The target was an ankyrin repeat-containing protein from the plant order Fabales, possibly a single domain of it. Its site combined a largely hydrophobic helical surface with neighbouring loops and charged side chains, and was addressed with a 63-residue minibinder. All structures and effects on binding reported here were computational predictions, not measurements.

Target sequence: MSESLTAASQAGDISQLYTSIQEDPYILERIDDIPFFETPLHIAASAGHTRFAVEIMRLKPSFGRKLNPNGFSPIHLALQNQHNRLVLRLVEIQKDLVRVQGREGLTPLHFVAQNGDTDLLDQFLSACRCDSSRGDLSTYCC

Starting binder: NEEPRALEKRYEEMLEKFEEKAKKDPKYAQDLSIFKAMFSVARKAGSPSLMKKVLEYFKGILQ

In silico complex, binder last:
Amino acid sequence: MSESLTAASQAGDISQLYTSIQEDPYILERIDDIPFFETPLHIAASAGHTRFAVEIMRLKPSFGRKLNPNGFSPIHLALQNQHNRLVLRLVEIQKDLVRVQGREGLTPLHFVAQNGDTDLLDQFLSACRCDSSRGDLSTYCC
Amino acid sequence: NEEPRALEKRYEEMLEKFEEKAKKDPKYAQDLSIFKAMFSVARKAGSPSLMKKVLEYFKGILQ
């Protein structure tokens, strides 16, 4: 992964993200092919850079399910660092991220339940409801 | 809206169904573990609305 893309991810700098892609148009695709890798989304999720993380998810949705060398997805890292806004924004984009199995089979839902965080649990369950023209909140669609 | 006793009864009924499925298909074992943990958190919080949300979420998975 380029030094420029790493720096952009650490800083949450969307302008530098696109400069890095312009210099190397296939960089994200090559990263996507590497198993157990610390992607730009992992770095941004650890740092709490919500807008950057959302932008990466638009460009490469597959990064949301990738595990780094320690066996953590980006949402696992965001939860560990208490970046709940970032977590909820990513779950709204791709609801199945709450069930990504990481190290020892633990999912983001396990982390929330084990921590006893009732507010975050409520927000997770609200984010996972099916999209409905009538706002039917009783339906599960993940 | 639902009384806590009715929510606990729904929990027990769903728990039996989950345990049956987990015996036949190991992929439900993780869902069973999550279901128990999430309902326990909602029960300890004393929140019938959260308890109901947990039940609704896992009802879809049992289907």

Initially, binder Ile34, Met38 and Val41 (helix 2) and Leu50 and Tyr57 (helix 3) covered a patch including target Leu109, Leu121 and Leu125. Binder Asp31 and Lys53 formed salt bridges with target Arg99 and Asp122, respectively. Each step edited the binder and was compared with the parent sequence, the best design so far.

## Step 1: L50N/E56S

L50N/E56S was classified as affinity-reducing in the prediction. Binder Leu50 had packed against target Thr118, Leu121 and Asp122, while Glu56 only grazed the target. The variant could not be placed reliably. Losing hydrophobic packing to a polar asparagine was the likelier cause, although the edits were not separated.

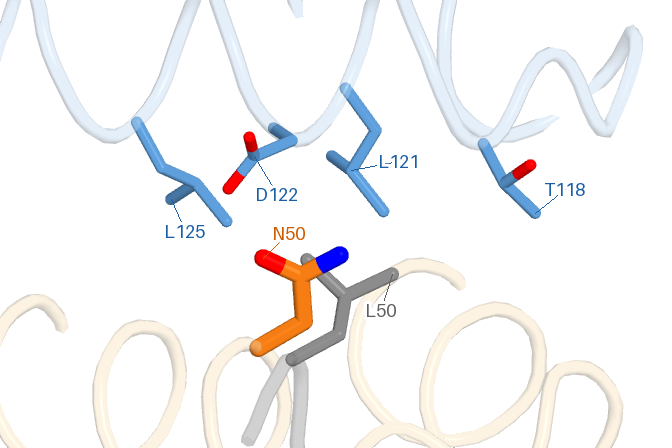
L50N near target Thr118, Leu121, Asp122 and Leu125, with the old side chain gray, the new one orange and target residues blue. Throughout, dashed lines are the polar contacts of just the one model drawn; only those that persist from model to model count as bonds in the text.

## Step 2: M38R/Y57R

M38R/Y57R was predicted to weaken binding. Binder Met38 and Tyr57 had both rested on target Leu109 and Leu125, and no dependable arrangement emerged without them. Charged groups were probably costly to bury against these leucines.

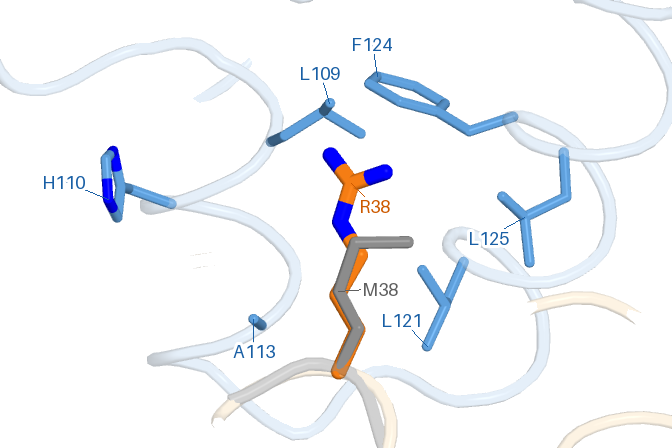
M38R, overlaid on the parent's pose, near target Leu109, Leu121 and Leu125.

## Step 3: S49R

The modelled interaction of the S49R variant was far stronger than the parent's. In helix 3, binder Ser49 had made no lasting contact, whereas the longer, positive arginine formed a salt bridge with target Asp122, the likely source of the gain. Binder Lys53 also acquired a hydrogen bond to that aspartate's backbone. The variant became the parent sequence.

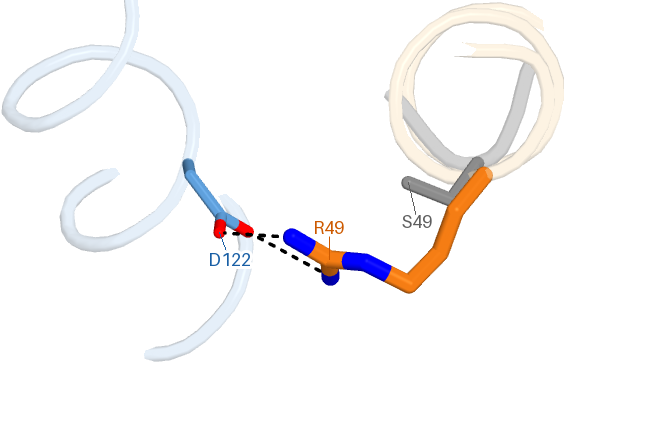
S49R beside target Asp122.

## Step 4: I34P

For I34P, predicted binding was higher. Binder Pro34 packed against target Leu109 and His110, as isoleucine had. Elsewhere, binder Tyr57 gained a hydrogen bond to target Arg99, while binder Gln30 lost contact with target Gly105 and His110. Proline may have reseated helix 2, but the contacts did not clearly explain the gain. The edit was carried forward.

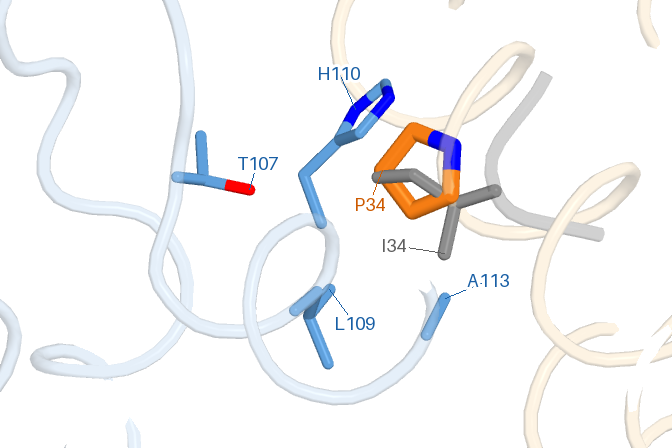
I34P near target Thr107, Leu109, His110 and Ala113.

## Step 5: D31E/Y57R

D31E/Y57R sharply lowered computed affinity, and the binding mode became uncertain. Binder Asp31 and Tyr57 had both engaged target Arg99, with the tyrosine also lying against target Leu125, Cys128 and Cys142. Glutamate preserved the charge, whereas arginine removed an aromatic ring and risked repelling target Arg99. Y57R was thus the stronger suspect, though never tested alone.

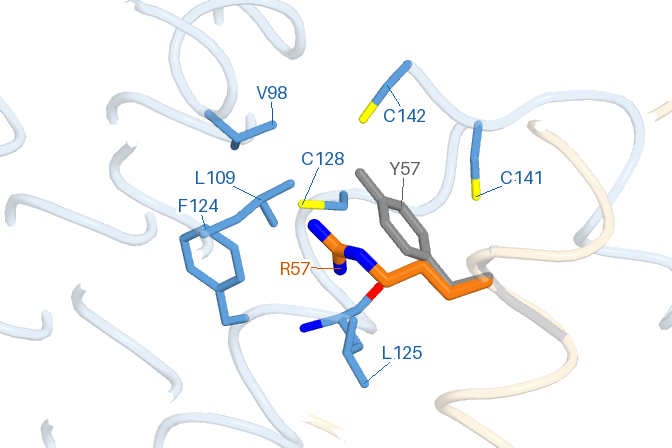
Y57R, overlaid on the parent's pose, near target Leu109, Leu125, Cys128 and Cys142.

## Step 6: Q30E

The Q30E variant was expected to be a weaker binder than the parent. Binder Gln30 had only brushed the target, while Glu30 hydrogen-bonded to target Gln101 and, through a backbone interaction, His110. These additions did not explain the decline, although desolvating a carboxylate may have outweighed them.

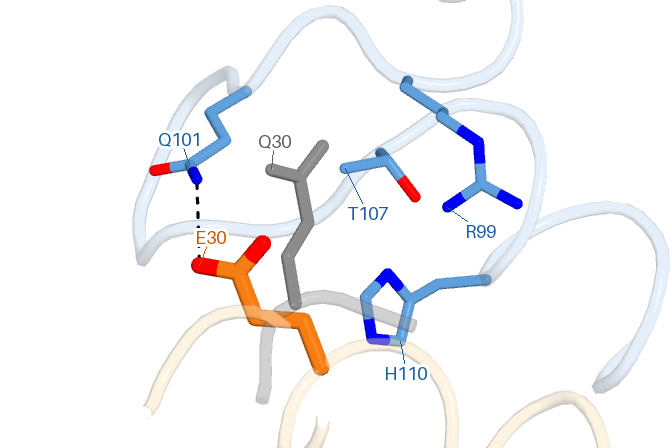
Q30E near target Arg99, Gln101, Thr107 and His110.

## Step 7: V41L

V41L was classified as approximately affinity-neutral in the prediction. The longer binder leucine kept valine's contacts with target Gly116 and Leu121 and reached Thr118, without evident benefit. The parent sequence was retained.

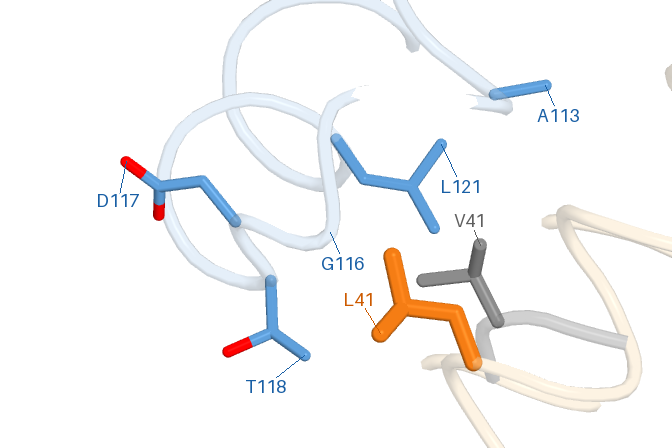
V41L near target Gly116, Thr118 and Leu121.

## Step 8: P34V/G60N

P34V/G60N weakened modelled binding. Binder Val34 still packed against target Leu109 and His110, and Asn60, like glycine, made only glancing contact. Binder Lys53 lost its packing against target Ser126. Removing proline's backbone constraint may have mattered, but the effects of the edits could not be distinguished.

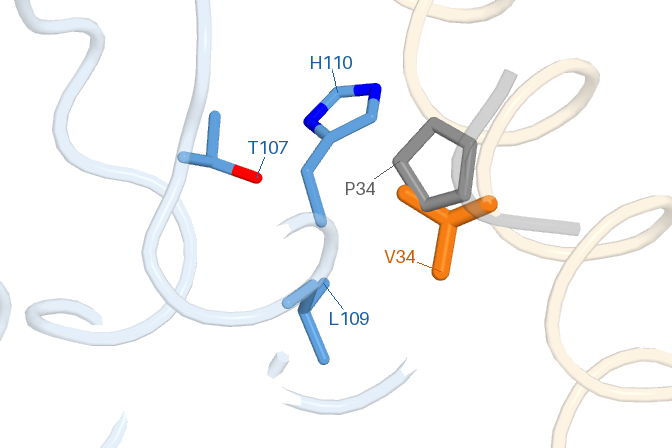
P34V near target Thr107, Leu109 and His110.

## Step 9: M38V/V41L

The M38V/V41L variant gained predicted strength over the parent. Binder Val38 retained target Leu109 and Leu121 but gave up Val112 and Ala113, which binder Leu41 now covered along with target Gly116, Thr118 and Leu121. Since V41L alone had been neutral, shortening residue 38 may have made room for the leucine a helical turn away. M38V was not tested alone, and both edits were carried forward.

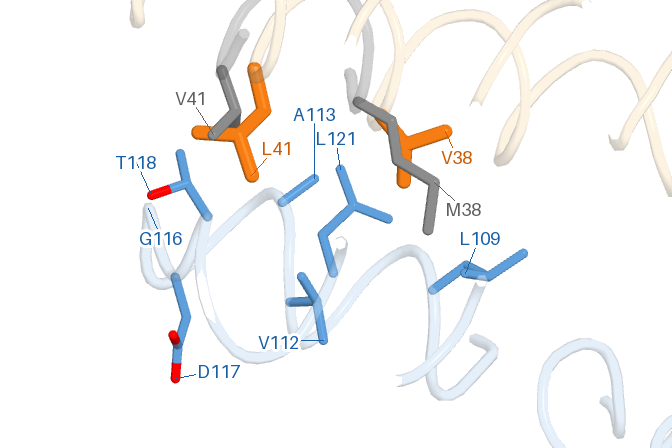
M38V/V41L near target Leu109, Val112, Ala113, Thr118 and Leu121.

## Step 10: K53M

For K53M, predicted binding was essentially steady. Methionine packed against target Asp122 and Leu125, but lost lysine's salt bridge to Asp122 and hydrogen bond to target Ser126. Relief of repulsion from target Arg129 may have compensated, as may binder Arg49's own pairing with the aspartate. Lysine was kept.

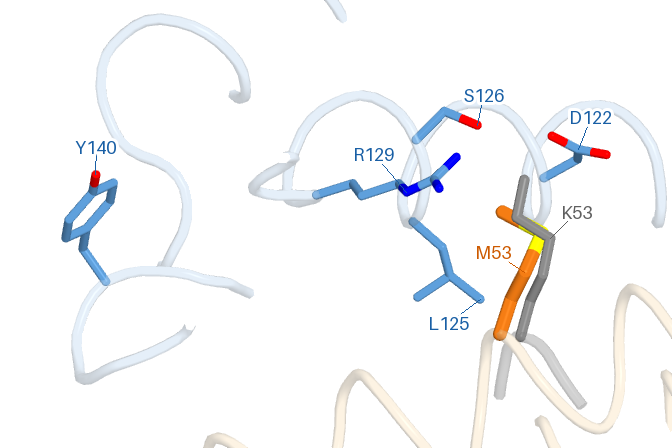
K53M near target Asp122, Leu125, Ser126 and Arg129.

## Step 11: E56A

E56A left computed affinity about unchanged and was not adopted. Binder Glu56 had skimmed target Ser138 and Tyr140, and alanine similarly skimmed Leu137 and Tyr140. The carboxylate appeared dispensable at this peripheral position in helix 3.

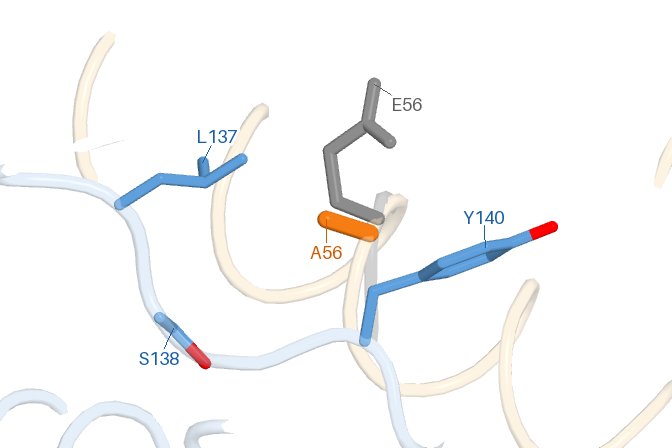
E56A near target Leu137, Ser138 and Tyr140.

## Step 12: E56G

The E56G variant was predicted to bind about as well as the parent, which was retained. Binder Gly56 made only marginal contact with target Tyr140, again suggesting that the side chain contributed little.

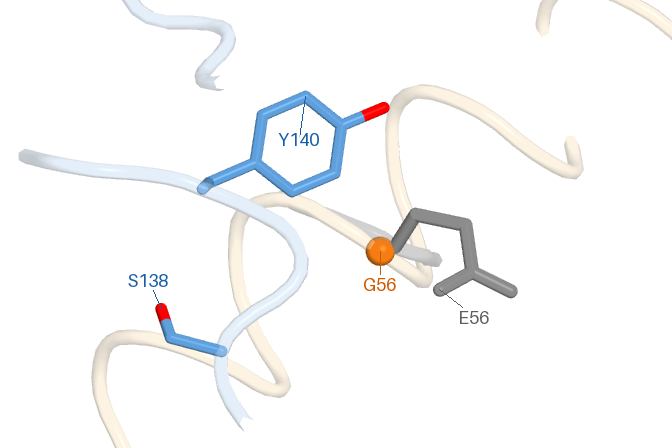
E56G near target Ser138 and Tyr140.

## Step 13: E56P

E56P was classified as strongly affinity-reducing in the prediction. Binder Pro56 made no persistent target contact, but glycine had already shown that the side chain could be spared. Proline lacks a backbone amide hydrogen and probably distorted helix 3 immediately before binder Tyr57.

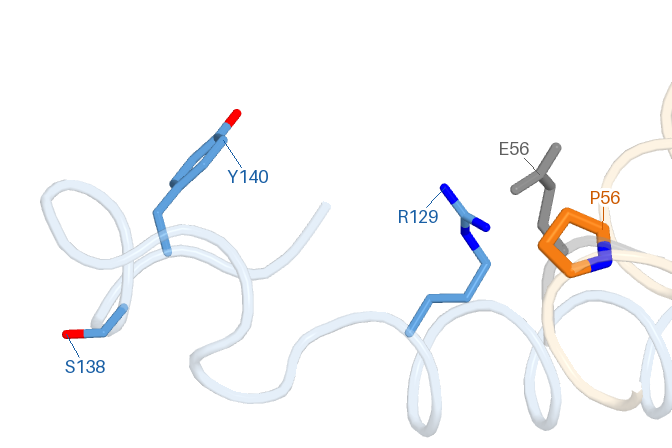
E56P near target Arg129, Ser138 and Tyr140.

## Step 14: L50Y

L50Y was predicted to weaken binding greatly, and no trustworthy complex was obtained. Binder Leu50 had fitted against target Thr118, Leu121 and Asp122. Tyrosine was probably too bulky there, and like the earlier asparagine it introduced a polar group.

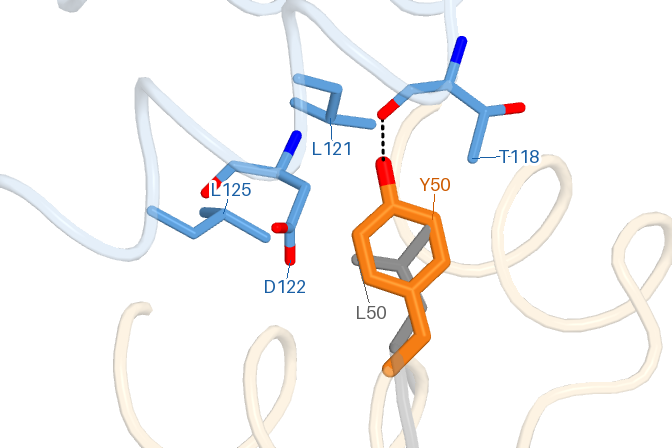
L50Y near target Thr118, Leu121, Asp122 and Leu125.

## Step 15: V38L

The V38L variant lost much of the parent's modelled strength. Binder Leu38 added target Ala113 to valine's contacts with Leu109 and Leu121, but binder Tyr57 lost its hydrogen bond and packing with target Arg99. Methionine had been accommodated alongside binder Val41, so the problem may have been leucine's shape or crowding beside Leu41.

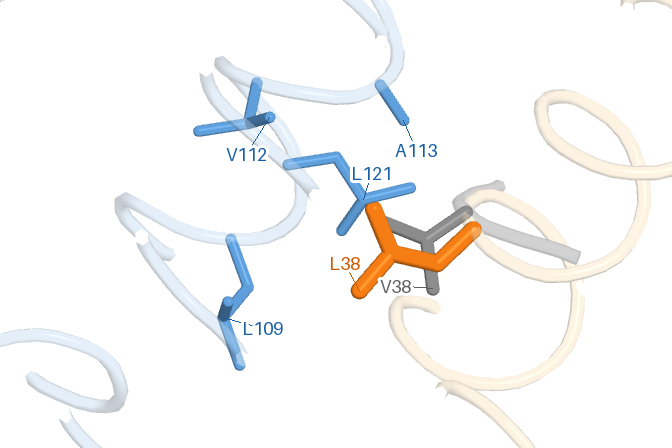
V38L near target Leu109, Val112, Ala113 and Leu121.

## Step 16: Q30N

For Q30N, expected binding was roughly level with the parent's. The shorter neutral amide at binder position 30 packed against target Gln101 as glutamine had. The edit was not adopted.

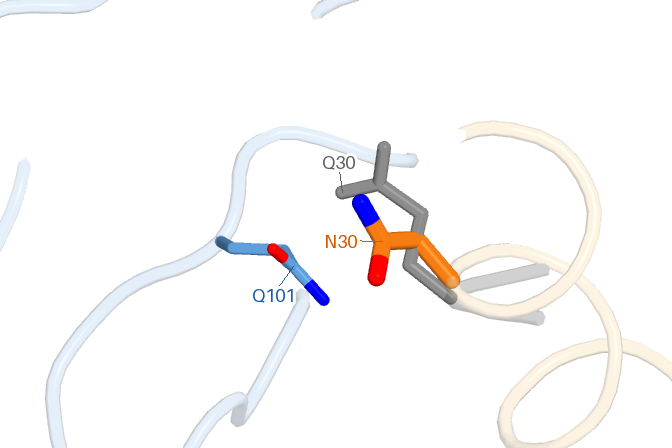
Q30N beside target Gln101.

## Step 17: D31N

D31N kept predicted affinity about the same and was not carried forward. Binder Asn31 replaced the salt bridge to target Arg99 with a hydrogen bond, suggesting that a neutral acceptor sufficed.

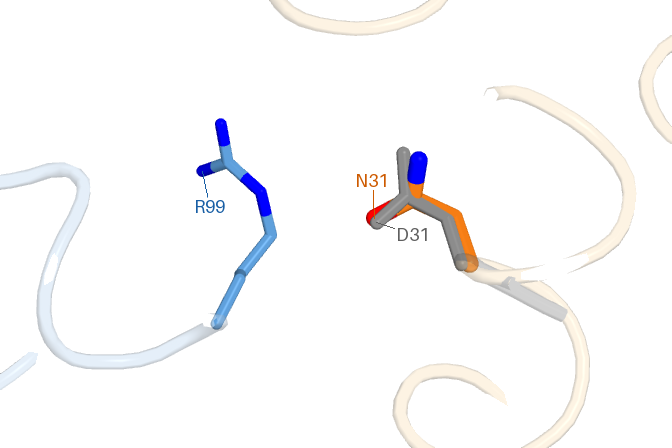
D31N beside target Arg99.

## Final design and target preferences

The best design, reached at step 9, carried I34P/M38V/V41L/S49R. It was predicted to bind far better than the starting binder, with a confidently modelled interface.

Final binder: NEEPRALEKRYEEMLEKFEEKAKKDPKYAQDLSPFKAVFSLARKAGSPRLMKKVLEYFKGILQ

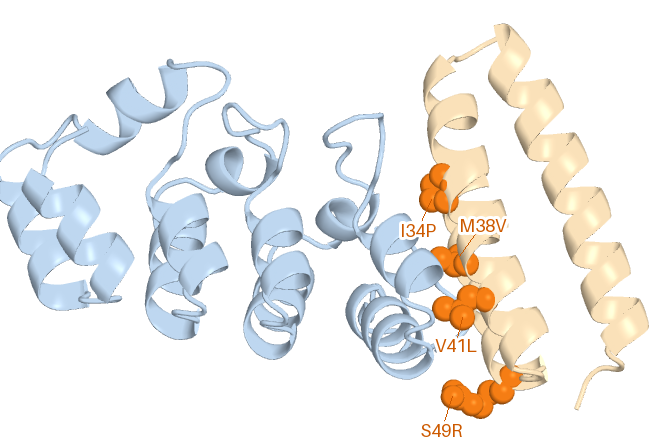
The final complex, with the target pale blue, the binder pale orange and side chains differing from the start as orange spheres.

The predictions favored closely fitted nonpolar side chains over the target's central patch: binder Pro34 against target Leu109 and His110, Val38 paired with Leu41 across the surface around target Leu121, and Leu50 against target Thr118 and Leu121. Binder Tyr57 linked this packing to target Arg99. At the rim, they favored arginine at binder position 49 opposite target Asp122, a neutral amide at 30, and aspartate or asparagine at 31 facing target Arg99. Position 53 accepted lysine or methionine, and 56 accepted glutamate, alanine or glycine.

The predictions disfavored leucine at binder position 38 beside Leu41, tyrosine at 50, glutamate at 30 and proline at 56. Asparagine at 50 and arginine at 38 or 57 also appeared unfavorable, though only paired edits tested them. Added contacts alone did not reliably improve predicted binding, and side-chain size, charge and backbone fit all appeared to matter.